The site on this cichlid apolipoprotein M posed a mixed chemical problem. Nonpolar and aromatic side chains from helices, strands and loops lay among acidic and basic groups, so a binder had to cover greasy surface while leaving nearby charges either paired or in water. The binder here was a nanobody (VHH), whose three variable loops are called CDR1, CDR2 and CDR3.

Target sequence: MFAILLTVLCLVSVSRSAPMACEKLVKPLEQFDFQNGTGRWSLVALSLKDRAIENALRSVLDYYSVAVDIQNSSYIRAERVADRCQYHHHDFTLEGHVLTPKMKNVNLTGTLFYTSCADCMVLTMHIKSPTYNTEHVYLLSRRRQLEQKEMEEFSDQVLCLSMPPPVVLDPKTEFCPVETANQQTDQRTIEVP

Starting nanobody: QVQLVESGGGLVQAGGSLRLSCVVSGSIHNILLIGWYRQAPGKQRELVAAIIVTGSLKYVDSVKGRFTISKDNAKKTVYLQMNSLKPEDTADYFCNLLTDDDDPPFVWGQGTQVTVSS

In silico complex, binder last:
Amino acid sequence: MFAILLTVLCLVSVSRSAPMACEKLVKPLEQFDFQNGTGRWSLVALSLKDRAIENALRSVLDYYSVAVDIQNSSYIRAERVADRCQYHHHDFTLEGHVLTPKMKNVNLTGTLFYTSCADCMVLTMHIKSPTYNTEHVYLLSRRRQLEQKEMEEFSDQVLCLSMPPPVVLDPKTEFCPVETANQQTDQRTIEVP
Amino acid sequence: QVQLVESGGGLVQAGGSLRLSCVVSGSIHNILLIGWYRQAPGKQRELVAAIIVTGSLKYVDSVKGRFTISKDNAKKTVYLQMNSLKPEDTADYFCNLLTDDDDPPFVWGQGTQVTVSS
């Protein structure tokens, strides 16, 4: 009886839950609720096609963080590189699941995908310029660190999208402050008591 | 747009030395890593040596003690000094930057060929 129970437990331990079908994981969202998108999102993980650049990024994770601050039809990509912050401003359009940032000399086309995580976004970005043509997959969240099940889903998802395993950013790396953009500064000025 | 031009490759006997140069042109912002990479025939491109954002240097184990990465900011040039060269170092060598730029952060050039004869 004890040996039979041990054998059953070993079989159950080897039988992982069935992976989520790729069909669901590669299905674009029908629409994204713009009002729920406003505010700060953390880049939790990404997948890159260029393996050499991916390996380089893995060597500097302690010095790198990315936040995306969304307001109306624009976003600010706040990137920390060691002790410096740089803020990149992009207007965008969103039509269904297709996000199109406006950018000089680079065509960016994003597609929003399924995620079981309510405070997450999964976004592919096709990046095309005269000299560069690649794809990235981003995992954004309101949280800086996700649960193991959520990260496993993203790993399965990038595999289904034929992308390399994700690079996970370090949740301990300091974020850039929210930029004191003219809109934020103007809001404080306008709200004089 | 950033452009990178590698030079200094060639044919050298085992035990010899070469110095590779990478001239960087264009606007360069918020560099995370300056790297030398190599690609041997039939293999994927790999990072060989890097200057990371803190100024620290990193090397793949197979080149430690033999290769030295350095930079000259005034000349916008990154160097790879390659000493005690081995046939296994034979590859195309590329430099590249990992950056946070709005434009694509990198462009792979033609590289410079290093051939080490036994």

Every structure and outcome below came from computational prediction, not from laboratory measurement. Each step altered the current lead, meaning the best design up to that point. Residues belong to the binder unless marked as the target's, and numbering runs sequentially along each chain instead of following an antibody scheme.

## Step 1: T54V

T54 in CDR2 rested against target Y63. Carrying T54V, the binder was predicted to bind far worse than the starting design, which remained the current lead.

The variant could not be placed reliably on the target. Valine is nearly threonine's size but has a methyl in place of the hydroxyl, so that polar group may have mattered to the loop.

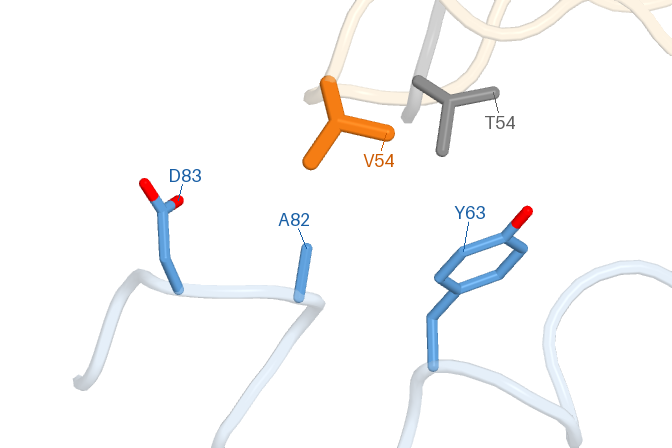
T54V near target Y63, A82 and D83, with the old side chain in gray, the new one in orange and target residues in blue. Throughout, dashed lines are the polar contacts of just the one model drawn; a bond that most other predictions lack is treated as absent in the text.

## Step 2: L98S

L98 in CDR3 lay against the target's helical residues A56 and L57. When L98S was applied, predicted binding fell sharply, and the substitution was dropped.

S98 made no lasting contact, the binder shifted, and V107 left target T131. A small polar serine probably could not fill the hydrophobic space that leucine had occupied.

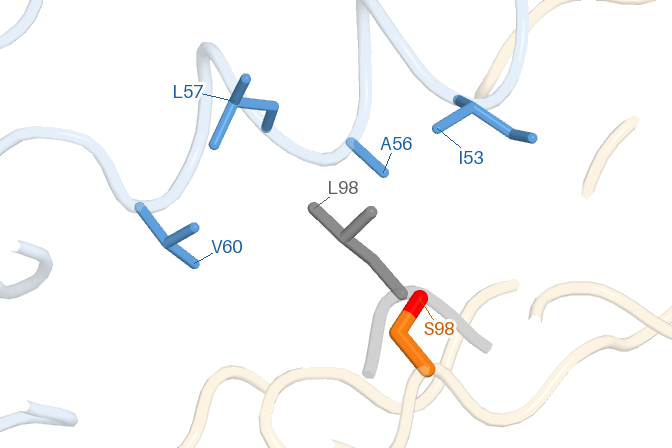
L98S with target I53, A56, L57 and V60.

## Step 3: L33I

L33 in CDR1 touched target A56 and V60. Computed affinity following L33I turned out far lower, so leucine stayed.

No dependable binding arrangement emerged. Isoleucine is just as greasy but branches closer to the backbone, which suggested that shape mattered here.

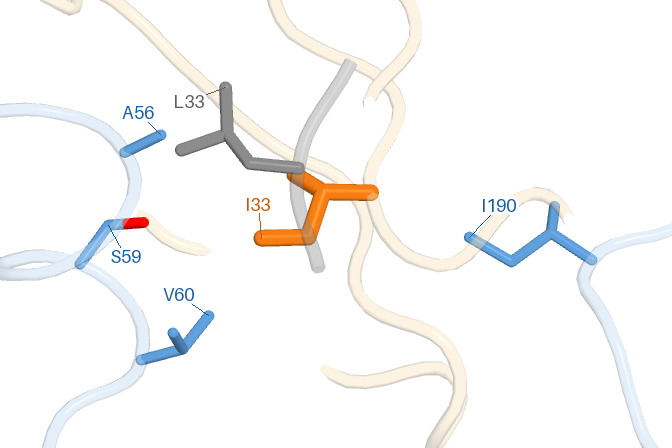
L33I with target A56, S59, V60 and I190.

## Step 4: L33H+D100E

This pair replaced L33, on target A56 and V60, and CDR3's D100, which touched target V81, sat against the like-charged target E79 and made a backbone hydrogen bond to target H88. With L33H+D100E, the binder was expected to bind far worse than the current lead, and neither was kept.

In a shifted pose, H33 retained target A56 and hydrogen-bonded to target S59 but lost target V60, while E100 only brushed its neighbors. Looser packing at either position could have been responsible.

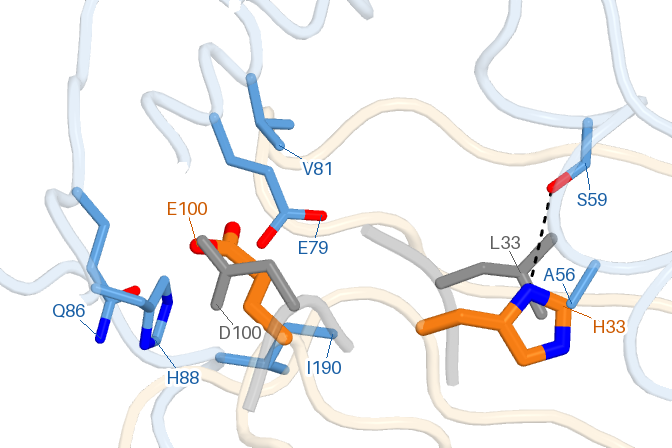
L33H+D100E with target A56, S59, E79, V81, Q86, H88 and I190.

## Step 5: T54M

T54M put a long, flexible side chain where threonine had met target Y63. Once it was applied, modelled binding dropped steeply, and T54 was retained.

The binder had no well-defined placement. Methionine and valine differ in shape but both lack a hydroxyl, supporting the inference that this position suited a small polar residue.

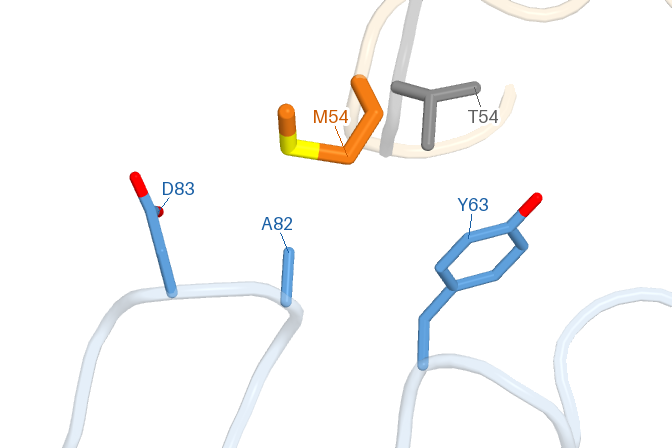
T54M laid onto the earlier design's pose, with target Y63, A82 and D83.

## Step 6: D103Y

D103 in CDR3 had no persistent partner on the target. Predicted affinity after D103Y came out lower, leaving the current lead in place.

Y103 reached target M103, I127 and Y132, but the binder moved, and framework residues Y37 and R45 came off target A52. The new contacts, including a salt bridge from K58 to target D62, apparently did not repay the rearrangement.

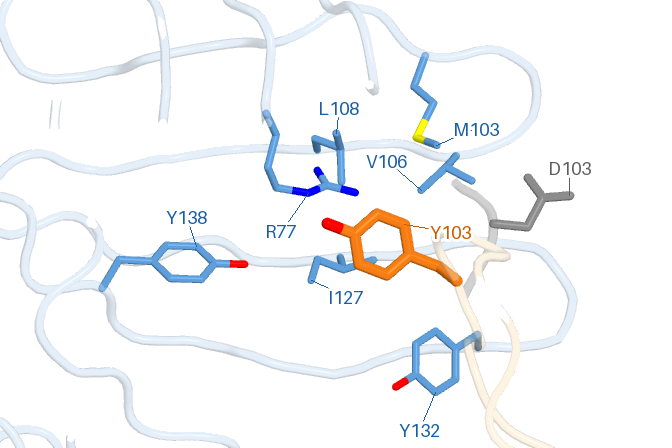
D103Y with target R77, M103, V106, L108, I127, Y132 and Y138.

## Step 7: D100Y

D100Y removed the acid that lay against target E79 and V81 and shared a backbone hydrogen bond with target H88. Carrying it, the binder was predicted to bind far worse, so aspartate stayed.

The variant found no convincing pose. Any relief from charge repulsion may have been outweighed by the difficulty of fitting a large ring against these strands.

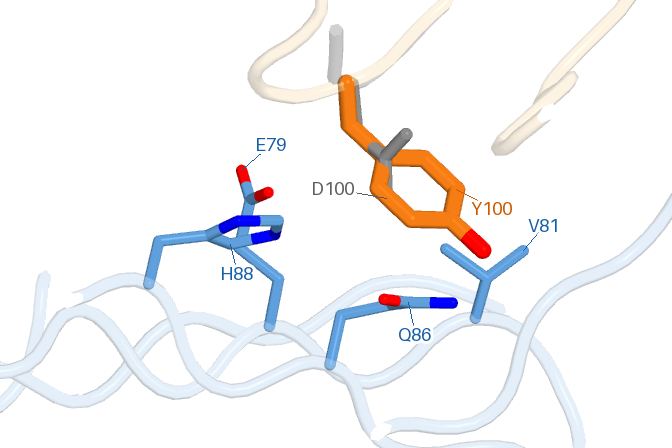
D100Y with target E79, V81, Q86 and H88.

## Step 8: D103E

D103E added one methylene to an acid that had no regular contact with the target. When it was applied, predicted binding went up, and the variant became the current lead.

E103 found no stable partner either, while D102 left target M103 and F106 left target Y132. The contacts did not explain the gain. Unlike tyrosine, glutamate preserved the charge and may have acted through the loop's conformation.

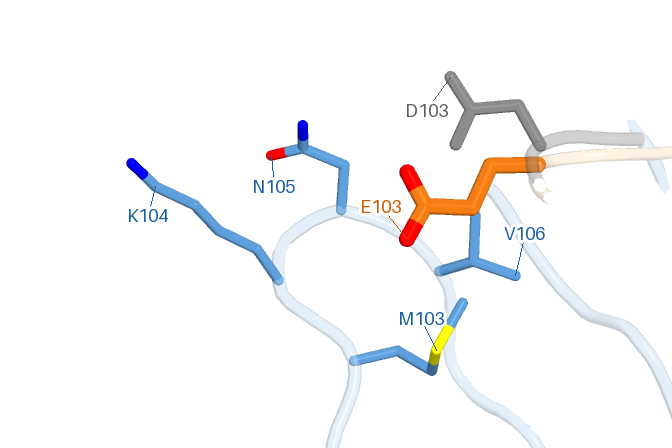
D103E with target M103, K104, N105 and V106.

## Step 9: D100N

In the new lead, D100 touched target E79, V81 and Q86 and kept its backbone bond to target H88. Computed affinity following D100N proved lower, and the substitution was set aside.

N100 held that backbone bond and replaced the repulsion from target E79 with a hydrogen bond, while N30 moved from target V81 to target Q86. The local chemistry looked favorable and did not account for the loss. Since every replacement so far had fared worse, aspartate may have helped to organize CDR3.

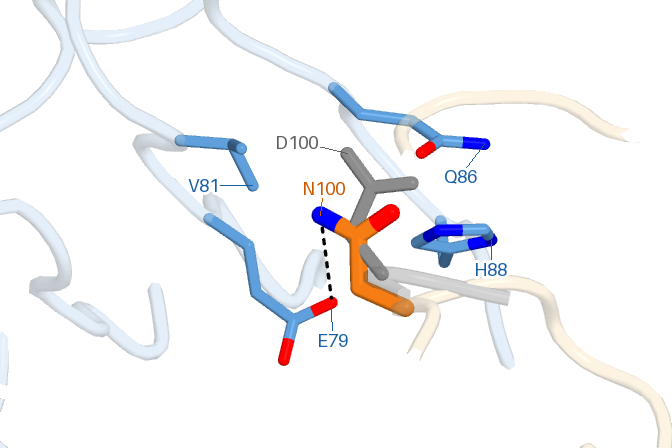
D100N with target E79, V81, Q86 and H88.

## Step 10: L33Q

L33Q placed an amide where leucine had covered target A56 and V60. The resulting binder was expected to bind far worse than the current lead and was discarded.

Q33 hydrogen-bonded to target Y63 instead, the pose changed, and L32 lost target V60 and Y64. Together with the isoleucine and histidine variants, this suggested that the helical patch needed both leucine's nonpolar character and its shape.

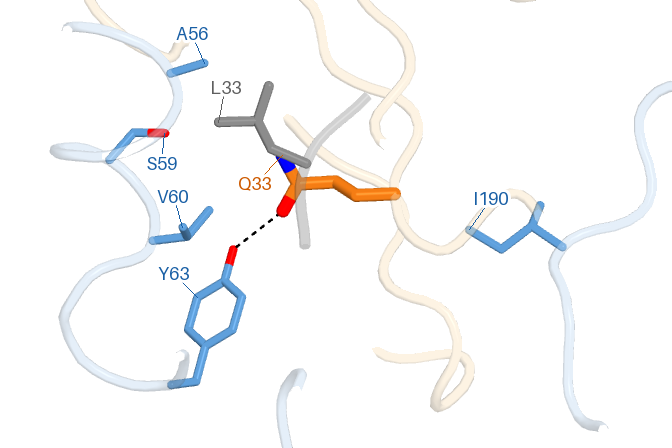
L33Q with target A56, S59, V60, Y63 and I190.

## Step 11: N30H+I52M

N30 in CDR1 contacted target V81 and R84, and I52 in CDR2 contacted target V60. With N30H+I52M applied, modelled binding went far down, and both original residues stayed.

H30 switched to a hydrogen bond with target Q86, and M52 spread across target S59 and V60. Meanwhile L47, V53 and L98 lost target A56, Y63 and L57, respectively. That lost packing was a plausible cause, though it could not be assigned to either substitution.

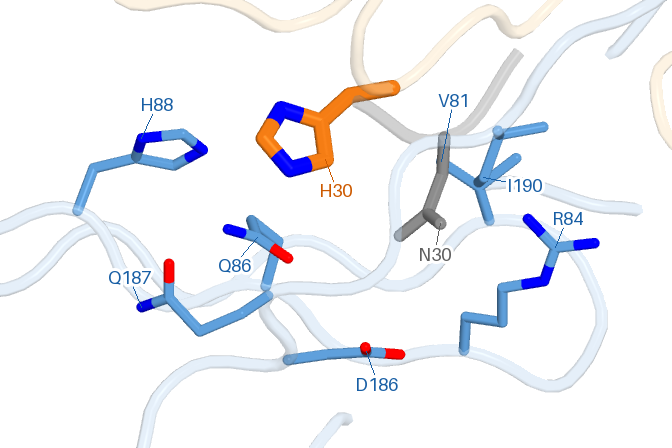
N30H with target V81, R84, Q86, H88, D186, Q187 and I190.

## Step 12: G55L

G55 in CDR2 made no sustained contact with the target. Predicted affinity following G55L turned out far lower, so glycine remained.

The complex had no trustworthy geometry. Glycine allows backbone angles that other residues resist, so leucine may have distorted the loop carrying V53 and T54, or simply lacked room.

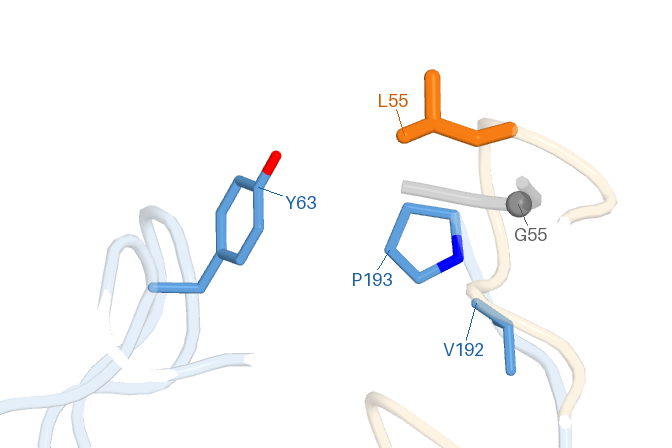
G55L laid onto the earlier design's pose, with target Y63, V192 and P193.

## Step 13: I31Y

In the current lead, I31 of CDR1 leaned on target I190. Carrying I31Y, the binder was predicted to bind better, and this substitution joined D103E in the current lead.

Y31 merely grazed target V81. The binder repositioned, gaining a hydrogen bond from D101 to target Q86 and shedding several contacts, including that of L33 with target V60. The benefit probably came from the overall adjustment, since the ring itself touched so little.

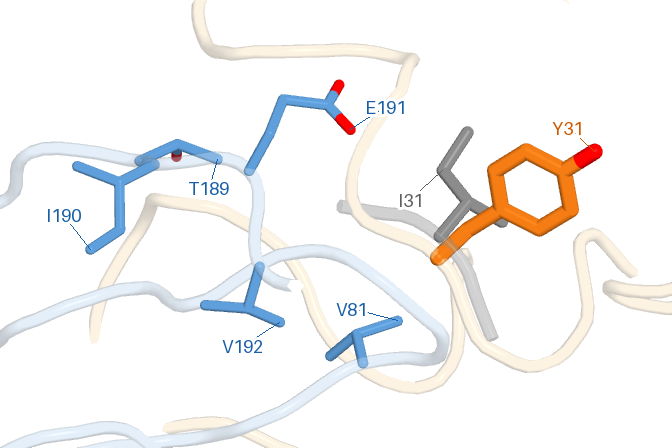
I31Y with target V81, T189, I190, E191 and V192.

## Step 14: V53S

V53 in CDR2 sat against target Y63. When V53S was applied, computed binding fell steeply, and valine was kept.

S53 only skimmed target V81 and A82, and W108 lost its packing against target D50. Serine likely offered too little nonpolar surface for the target's aromatic ring.

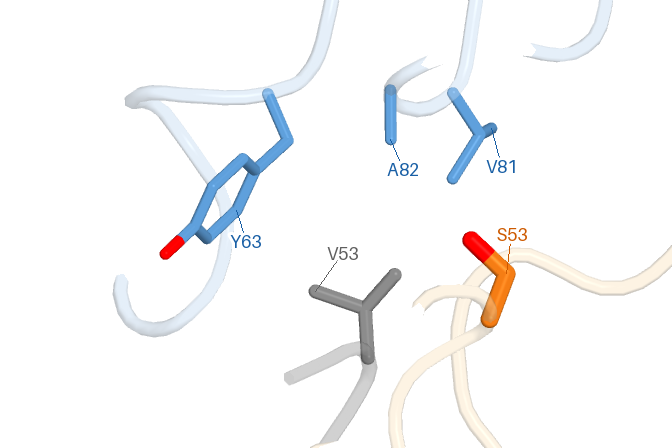
V53S with target Y63, V81 and A82.

## Step 15: V53S+D100N

V53 still met target Y63, while D100 by now had only a faint contact with target H88. Predicted affinity following V53S+D100N was far lower than the current lead's, and the pair was dropped.

The pose shifted, N100 formed hydrogen bonds with target Q86 and H88, and D102 gained a salt bridge to target R77. S53 hardly reached target V81. Since V53S alone had been very costly, it seemed that the added polar contacts could not make up for the missing valine.

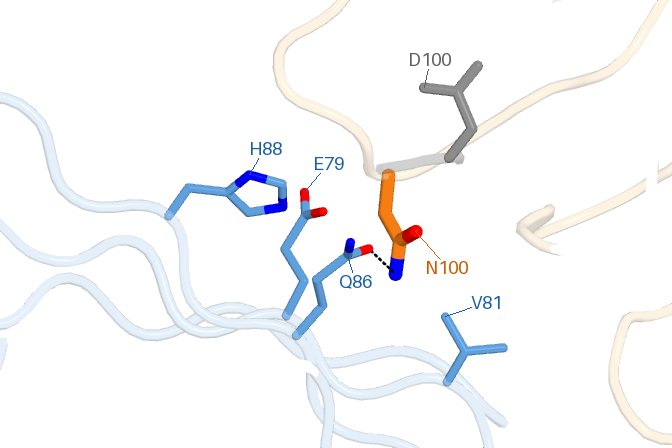
D100N with target E79, V81, Q86 and H88.

## Step 16: Y31H+P105M

Y31 lightly touched target V81, and P105 in CDR3 lay against target R77. Carrying Y31H+P105M, the binder was predicted to bind better than the current lead and replaced it.

H31 stayed at the fringe of target V81, while M105 settled on target I53. N30 gained a hydrogen bond to target R84 and V53 gained target V81 and A82, although P104 and F106 gave up some packing. Methionine against isoleucine was a plausible hydrophobic match, but neither substitution was tested alone, so the credit belonged to the pair.

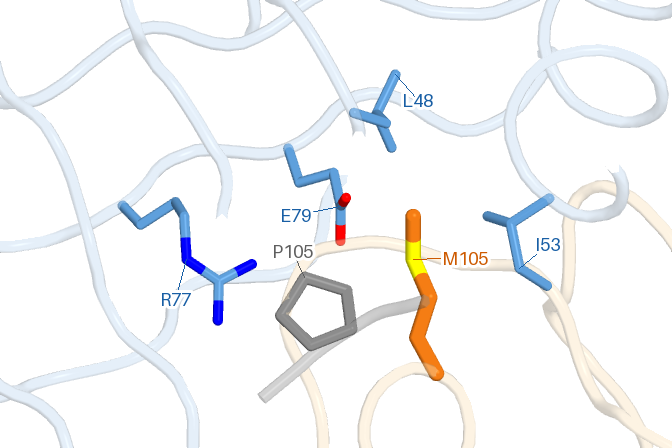
P105M with target L48, I53, R77 and E79.

## The resulting design

The best design overall came from step 16: QVQLVESGGGLVQAGGSLRLSCVVSGSIHNHLLIGWYRQAPGKQRELVAAIIVTGSLKYVDSVKGRFTISKDNAKKTVYLQMNSLKPEDTADYFCNLLTDDDEPMFVWGQGTQVTVSS

It differed from the start by I31H+D103E+P105M, with position 31 having passed through tyrosine. It was predicted to bind far better than the starting nanobody, and its interface was modelled with confidence.

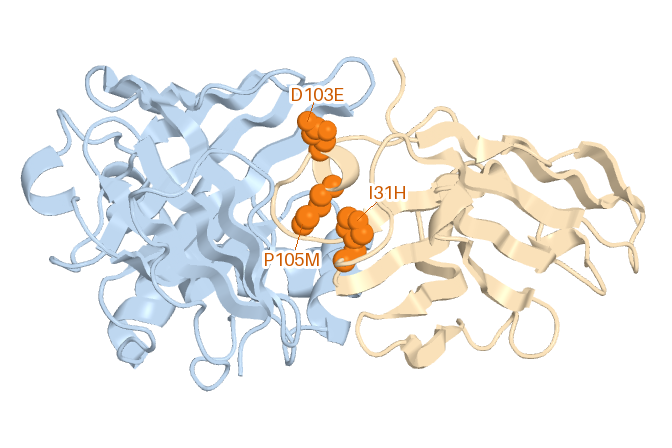
The final complex, with the target in pale blue, the binder in pale orange and side chains that differ from the start as orange spheres.

## What this target wanted from a binder

The predictions favored a closely fitted nonpolar core. L33, I52, L98 and M105 covered the target's helical residues I53, A56, L57 and V60, while L32 and V53 met the patch around target Y63 and V81. The aromatic F106 lay on target V106 and I127. The framework took part too, with Y37 and R45 on target A52 and W108 against target I53 and Y132. Hydrogen bonds from N30 to target R84 and Q86, and from W108 to target D50 and T131, completed the interface.

The preferred side chains were leucine at 33 and 98, valine at 53, threonine at 54, glycine at 55 and aspartate at 100, although the last two were not among the final contacts. Room for predicted improvement lay around that core, in glutamate at 103 and a polar ring at 31, either tyrosine or histidine, the latter tested only alongside methionine at 105.

The predictions argued against polar replacements at 33, 53 and 98, altered branching at 33, nonpolar residues at 54, and bulk at 55 or 100. They also cautioned against judging a substitution by a new hydrogen bond or salt bridge, since several variants gained one while losing packing elsewhere and were expected to bind worse.